The patch of superoxide dismutase from Alphaproteobacteria that this small binder covers is made mostly of helix, with a stretch of strand beside it and a loop residue between them. The target chain shown may be only one domain of the protein. Everything here is calculated, not measured: a computer model predicts each interface and judges from it how binding should change. Whether any of these designs binds in reality is unknown.

Target sequence: MKVVAIAHRSDKHQAEDFAPHLEAESAYAMKLFADEKVRELYSRSDGNGAVLVLEADSVEDAEEMLNGLPLVKLGLLSIEVYGVKPYRGFVANVS

Starting binder sequence: GKMKVRFKTFMGQLLIFVDVGDKFYYVAIPKEKFLKSNKEEVFSKAKYVEDGGPAKVPMTEEEAEKAFEIAKERLDRDELTEHIL

Structure prediction before any mutation:
Amino acid sequence: MKVVAIAHRSDKHQAEDFAPHLEAESAYAMKLFADEKVRELYSRSDGNGAVLVLEADSVEDAEEMLNGLPLVKLGLLSIEVYGVKPYRGFVANVS
Amino acid sequence: GKMKVRFKTFMGQLLIFVDVGDKFYYVAIPKEKFLKSNKEEVFSKAKYVEDGGPAKVPMTEEEAEKAFEIAKERLDRDELTEHIL
């Protein structure tokens, strides 16, 4: 199934708290992207996090994958996760 | 060890993923820049980061050369069939 996730940068932390972890964060995210678990990945234009589109077996599995992110484990990012289905106007006429 | 090279294009970047055994490397570079680059310009800063750790392992010269040759050869074939997605 498709899952949309919004990552939120902690406002309780300074840039120096993030910096030592950014390479590990990118490596983890890029592995998910290379393995087609993450289909789309964006930095938010406001600088306050990221947006991800995932392929997962469930919302819970998507949460588990994203909870493995180094910045999430450290509490430097929090993640909102939304399972999605085709918009009702796009539903194919199948019976 | 064995080497696997994968490609994706996303938001104007060519993403090159290289697996060497359990090590995973990636680079992001504009496709046009990659076509004009050598292995050092592409892979000099690619590093493997162990799971959850700060350890960083650079590609060896041999790994970078092999990965670059595979990437150039495969991208040249793909260019003939038009497959920037």
């Amino acid at each position: 199934m498709k899952v949309v996730a919004i990552a939120h940068r902690s406002d309780k932390h300074q840039a120096e708290d993030f910096a030592p972890h950014l390479e590990a964060e990118s490596a983890y995210a890029m592995k998910l992207f290379a393995d087609e678990k993450v289909r789309e990945l964006y930095s938010r234009s406001d600088g306050n996090g990221a947006v991800l589109v995932l392929e997962a077996d469930s919302v819970e599995d998507a949460e588990e994958m994203l909870n493995g992110l180094p910045l999430v484990k450290l509490g430097l990012l929090s993640i909102e996760v939304y399972g999605v289905k085709p918009y009702r106007g796009f539903v194919a006429n199948v019976s | 060890g064995k080497m696997k090279v994968r490609f994706k294009t996303f938001m104007g970047q060519l993403l090159i993923f290289v697996d060497v055994g359990d090590k995973f490397y990636y680079v992001a570079i504009p496709k046009e820049k990659f076509l004009k680059s050598n292995k050092e310009e592409v892979f000099s800063k690619a590093k493997y980061v162990e799971d959850g750790g700060p350890a960083k392992v650079p590609m060896t010269e041999e790994e970078a050369e092999k990965a670059f040759e595979i990437a150039k050869e495969r991208l040249d074939r793909d260019e003939l069939t038009e497959h920037i997605l």

On the target, the helical part of the patch offers E23, A24, S26, A27, M30, K31, F33, A34 and D35. E36 sits in a loop, and R39, E40, L41 and Y42 lie in strands. So the surface mixes greasy side chains with charges of both signs. The binder, 85 residues long, meets it mainly with three strands and some loops. The starting design is the first baseline, and a mutant replaces it only if it is predicted to be better.

What happens if two neighbouring strands of the binder each receive a polar amide, K8Q on strand 1 plus L15N on strand 2?

Predicted binding is far weaker, and the baseline stays. In the baseline, K8 and L15 both lie against the target's F33. With the swaps, the model no longer settles on a placement it trusts, so no new contacts can be read. Losing greasy surface at L15 probably hurts beside an aromatic ring, but the two swaps are not separated.

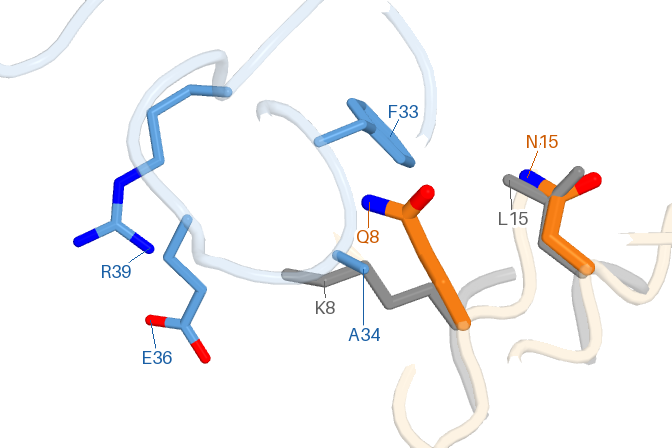
The old side chains are gray and the new ones orange for K8Q and L15N, laid onto the earlier design's pose, with target residues F33, A34, E36 and R39 in blue. Throughout, dashed lines are the polar contacts of just the one model drawn; the description keeps to bonds found in a majority of the models.

Now consider F10Y on strand 1, which adds a hydroxyl to an aromatic ring, plus A67I on helix 3. Does the ring benefit from a polar tip?

The mutant ranks better and becomes the new baseline. F10 packs against the target's F33, E40 and Y42; Y10 keeps F33 and gains a hydrogen bond to the backbone of L41. That bond is a likely source of the gain, since a phenylalanine side chain cannot form one. Position 67 has no steady target contact before or after. Elsewhere contacts shuffle: D19 loses its salt bridge with K31, while L80 now packs on E36.

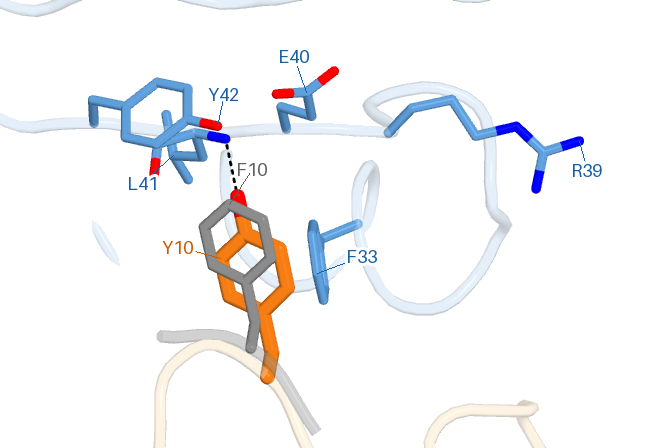
F10Y is shown with target residues F33, R39, E40, L41 and Y42.

Can a flexible but uncharged side chain stand in for an arginine? This mutant carries R6M on strand 1 and L80H in a loop.

The modelled interaction gets much weaker, so the baseline is kept. R6 does several jobs: its side chain hydrogen-bonds to the backbone of A34 and packs on that residue, and it forms a salt bridge with D35, all despite sitting near the like-charged K31. L80 packs on E36. No reliable pose emerges for the mutant. Methionine cannot replace the charge, which may explain part of the drop, though L80H may share the blame.

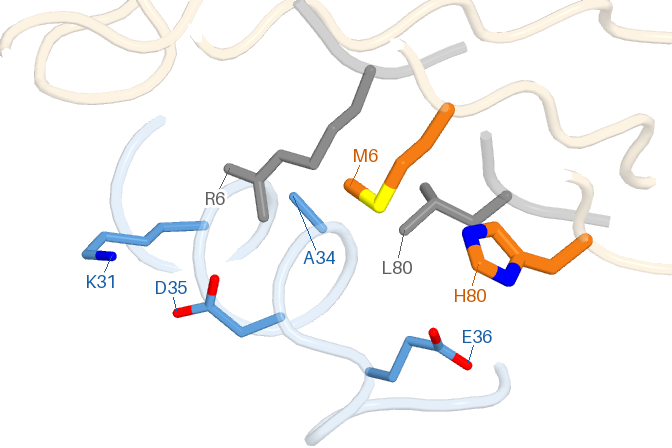
R6M and L80H are shown with target residues K31, A34, D35 and E36.

How much does the size of a greasy side chain matter on strand 3? Here F24V comes with P54R, a loop swap.

Quite a lot, it seems: predicted affinity decreases sharply, and the baseline holds. F24 covers M30, K31 and A34 on the target, while V24 only grazes K31. Valine is smaller and has no ring, so lost coverage is a reasonable inference. P54 merely skims E23 to begin with, and R54 has no steady contact at all.

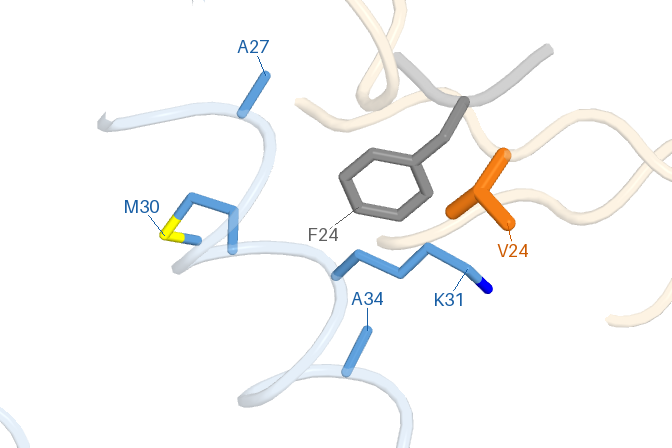
F24V is shown with target residues A27, M30, K31 and A34.

Since K31 is positive, might an acid do well nearby? The next mutant tests F24E together with R6N.

It is predicted to be severely damaging and is not carried forward. The model finds no dependable placement, so there is no sign that E24 pairs with K31. What is given up is clear: F24's cover over M30, K31 and A34, and R6's links to A34 and D35. A charged group is probably a poor replacement for a ring against M30 and A34, but both swaps remove something.

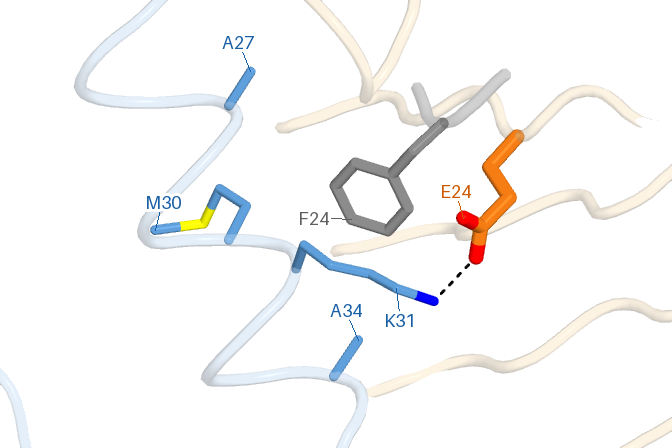
F24E is shown with target residues A27, M30, K31 and A34.

What if the positive charge on strand 1 shifts, with R6Y removing an arginine and K8R installing one two residues along?

This mutant ranks far worse, leaving the baseline in place. The predicted pose is again too uncertain to read. Tyrosine brings no positive charge to face D35, so that salt bridge cannot survive at position 6. K8R keeps its charge, yet whether it is harmless beside F33 cannot be told from this pair.

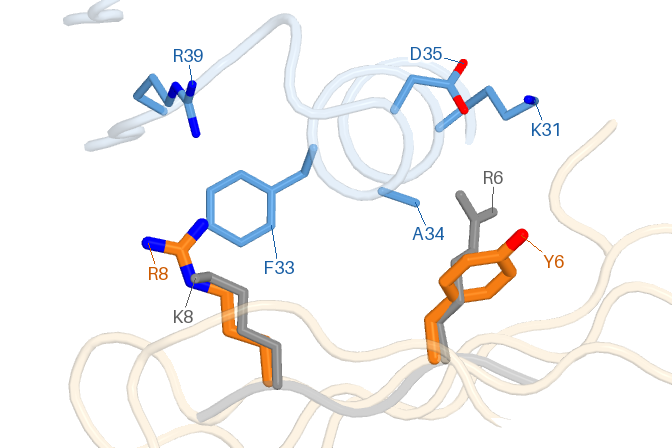
R6Y and K8R are shown with target residues K31, F33, A34, D35 and R39.

Would another ring, a smaller and more polar one, serve at position 24? F24H is paired with M11I in a loop.

Predicted binding is much weaker, and the baseline is unchanged. F24 loses its place over M30, K31 and A34, M11 its packing on Y42, and the model offers no trustworthy pose to show what replaces them. Histidine's polarity is a plausible drawback on this greasy ground, though M11I may contribute too.

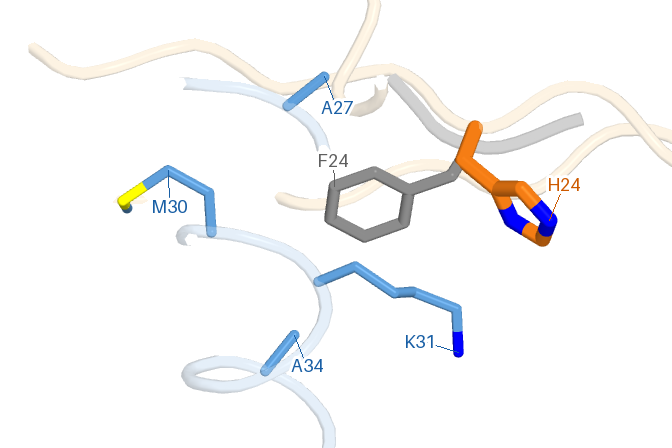
F24H is laid onto the earlier design's pose, with target residues A27, M30, K31 and A34.

Some swaps exchange one greasy side chain for another. What does L15M on strand 2 do, accompanied by P54K in a loop?

The pair is tolerated: the predicted affinity is about the same, so the baseline is not replaced. L15 packs on M30 and F33; M15 keeps only F33. Position 54 skims E23 either way. Meanwhile D19 regains its salt bridge with K31 and L80 reaches A34. Both side chains at position 15 are greasy, which may be why little changes.

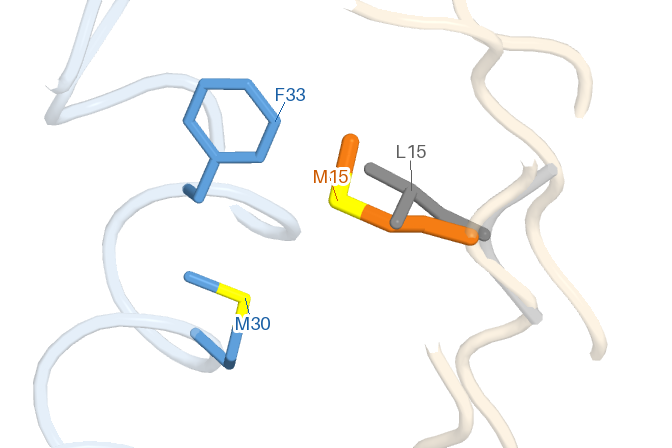
L15M is shown with target residues M30 and F33.

Two loops change next, V49Q turning a greasy residue polar and L80M lengthening another. Better, worse or neither?

Predicted affinity increases, and this mutant is the new baseline. V49 packs on A27, whereas Q49 packs on K31. M80 keeps L80's contact with E36 and adds A34, perhaps because methionine is long and flexible. Two further links appear: a salt bridge between D19 and K31, and a backbone-to-backbone hydrogen bond between D51 and A24. L15 gives up M30. The credit cannot be divided between the swaps.

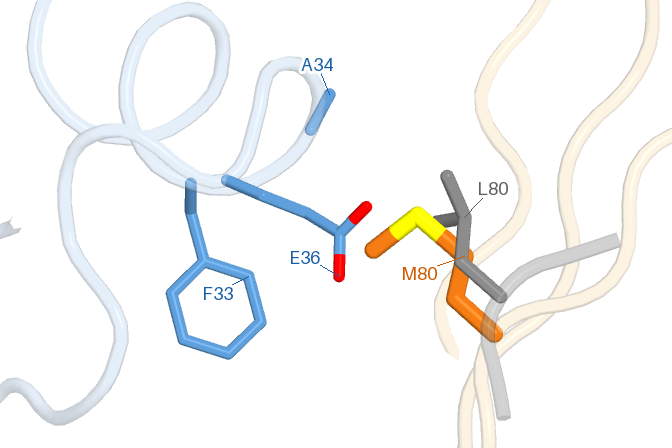
L80M is shown with target residues F33, A34 and E36.

If a tyrosine works at position 10, does a larger ring work too? Y10W is tried with R6V, both on strand 1.

Together they are predicted to be highly damaging, and the baseline remains. Yet W10 looks well placed: it keeps F33 and the hydrogen bond to L41's backbone, and adds packing on E40 and Y42. V6, by contrast, has no steady contact, and D19's salt bridge is lost as well. The missing charge at position 6 is the likelier culprit, but tryptophan is not cleared.

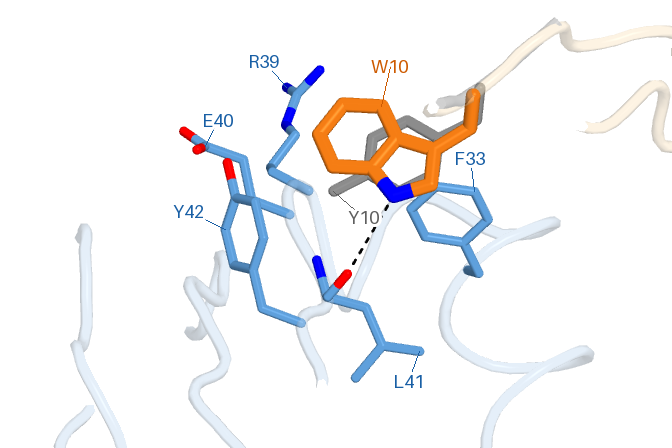
Y10W is shown with target residues F33, R39, E40, L41 and Y42.

How does the interface cope when two rings are cut back to methyl groups, F17A on strand 2 and Y26A on strand 3?

Badly: the modelled interaction gets far weaker, and the baseline stands. F17 packs on F33 and A34, but A17 just grazes A34. Y26 packs on A27 and M30, and A26 keeps only M30. The whole pose shifts, F24 loses M30 and A34, and the D51 backbone bond disappears. Alanine is simply too small to fill the space of a ring, a likely reason here.

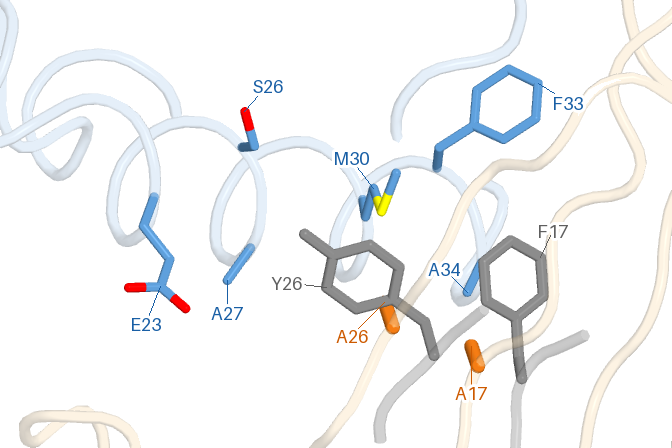
Y26A and F17A are shown with target residues E23, S26, A27, M30, F33 and A34.

Perhaps a bulkier aliphatic group suits strand 3. This mutant has F24I, along with M11E in a loop.

The prediction is a large loss, and the baseline goes on unaltered. Neither I24 nor E11 holds a steady target contact, where F24 covers M30, K31 and A34 and M11 packs on Y42. F17 also comes away from F33, and D19 from K31. Isoleucine is greasy but has no ring, so greasiness alone may not be enough at 24; M11E clouds that reading.

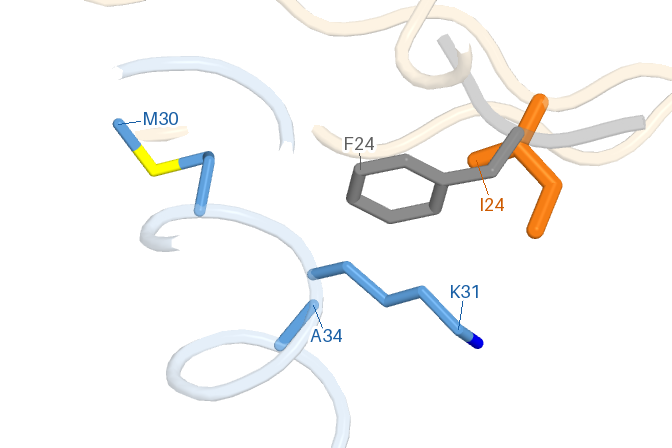
F24I is shown with target residues M30, K31 and A34.

Then what about keeping a full-sized ring at 24 and adding a hydroxyl? F24Y comes with R6E, which reverses a charge.

This mutant ranks much worse, and the baseline is retained. Y24 still packs on K31 and A34 but misses M30. E6 only brushes A34, and its negative charge cannot form a salt bridge with D35, which is also an acid. That reversal probably weighs heavily. Whether tyrosine alone would pass at 24 stays open.

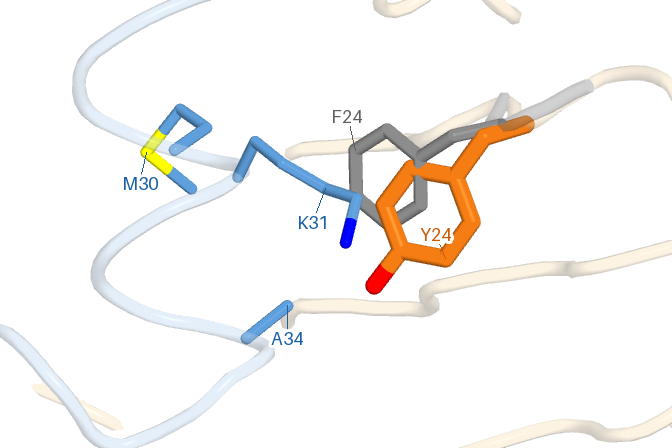
F24Y is shown with target residues M30, K31 and A34.

Three swaps now arrive at once: F17I and D19V on strand 2, and M80Y in a loop. Can greasy replacements carry the load?

Predicted binding is far weaker, so nothing is carried forward. The baseline's contacts are F17 with F33 and A34, D19's salt bridge with K31, and M80 with A34 and E36. The mutant's pose is not firm enough to say what survives. Valine certainly cannot form the salt bridge, but the loss cannot be pinned on one swap.

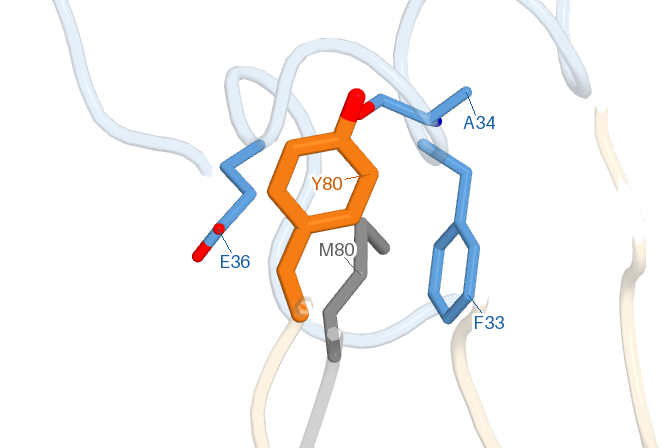
M80Y is shown with target residues F33, A34 and E36.

Can swaps away from the main contacts matter? K33E lies on helix 1 and Y48I in a loop.

They are predicted to be advantageous, and the mutant becomes the baseline. The contacts do not explain why: position 33 has no steady target contact before or after, and position 48 skims A27 in both cases.

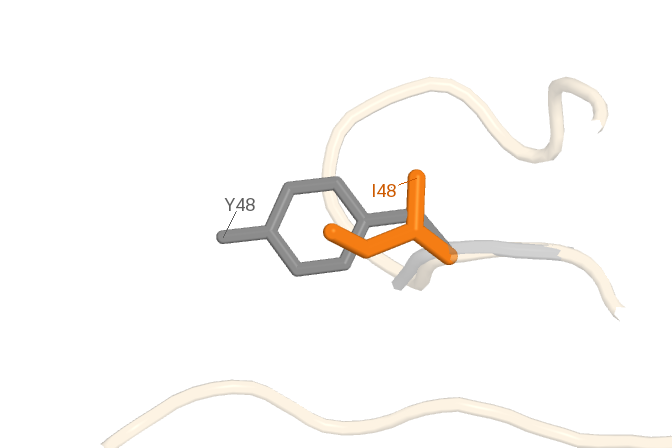
Y48I is shown; no target residue is close enough to be drawn.

What does a greasy ring do in the arginine's place? R6F is joined by D51H in a loop.

The mutant ranks worse, though not by as wide a margin as many others, and the baseline is kept. F6 makes no steady contact, so R6's links to A34 and D35 are gone. H51 lies loosely near E23 and A24 without the backbone hydrogen bond. Y10 gains packing on E40, but F17, D19 and F24 each lose a contact. An uncharged ring cannot pair with D35, a likely part of the cost.

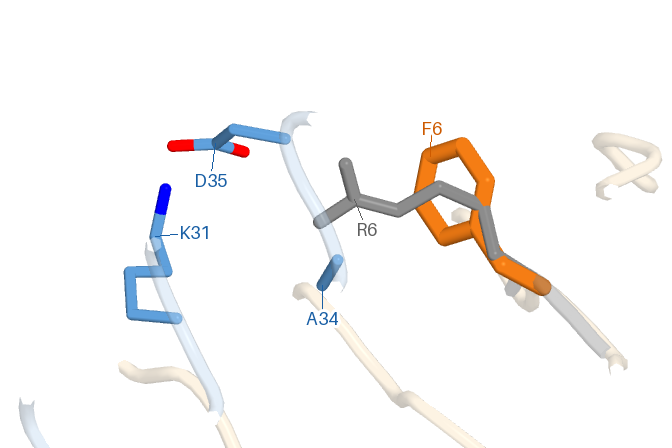
R6F is shown with target residues K31, A34 and D35.

Lastly for this page of questions, does it matter which positive side chain a loop carries? K47R is combined with T60S, also in a loop, and E73K on helix 3.

Predicted affinity increases, and this mutant is carried forward. K47 has no steady target contact, while R47 forms a salt bridge with E23, a sensible match of opposite charges. Positions 60 and 73 touch nothing steadily before or after, so the new salt bridge is the only visible explanation, not a proven one.

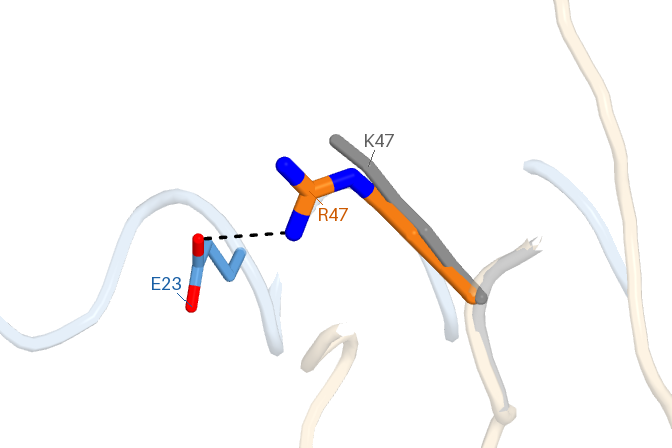
K47R is shown with target residue E23.

That mutant is the overall best, and it is predicted to bind far more strongly than the starting design. It carries F10Y, A67I, V49Q, L80M, K33E, Y48I, K47R, T60S and E73K.

Final binder sequence: GKMKVRFKTYMGQLLIFVDVGDKFYYVAIPKEEFLKSNKEEVFSKARIQEDGGPAKVPMSEEEAEKIFEIAKKRLDRDEMTEHIL

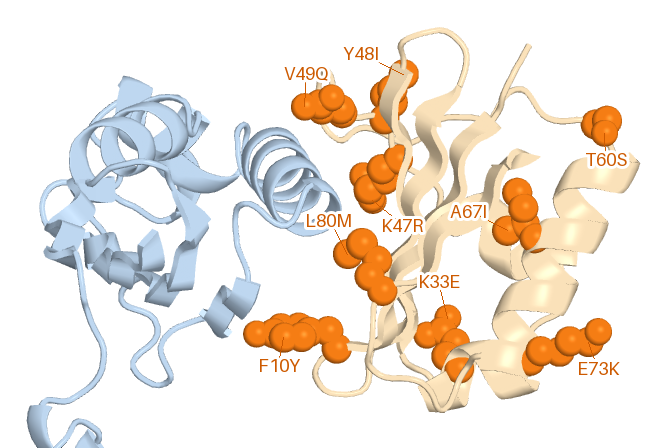
The whole final complex is shown with the target in pale blue, the binder in pale orange, and the side chains that differ from the start as orange spheres.

What, then, does this target seem to want from a binder? The predictions favor an arginine at position 6, reaching A34's backbone and D35: all six replacements tried there rank worse, though always with a partner swap. They also favor phenylalanine at 24 over M30, K31 and A34, where smaller, polar, charged and even tyrosine side chains come out worse, again never alone. Large rings at 17 and 26 look worth keeping over the greasy helix surface, and shrinking both together is predicted to be costly. Position 15 appears to need a greasy side chain facing F33, with leucine and methionine about equal.

At position 10, tyrosine is favored for pairing ring packing with a hydrogen bond to L41; tryptophan remains unresolved. Around the edge, the model prefers methionine at 80 near A34 and E36, glutamine at 49 beside K31, and arginine at 47 opposite E23, each judged only in company. K8 and M11 are best left alone until tested singly. D19's salt bridge with K31 is less decisive than it looks, since it vanishes in one improved mutant and returns in one that is merely tolerated. Above all, the predictions advise against giving up the positive charge at 6 or the phenylalanine at 24, and against assuming that extra contacts in one place will repay losses in another.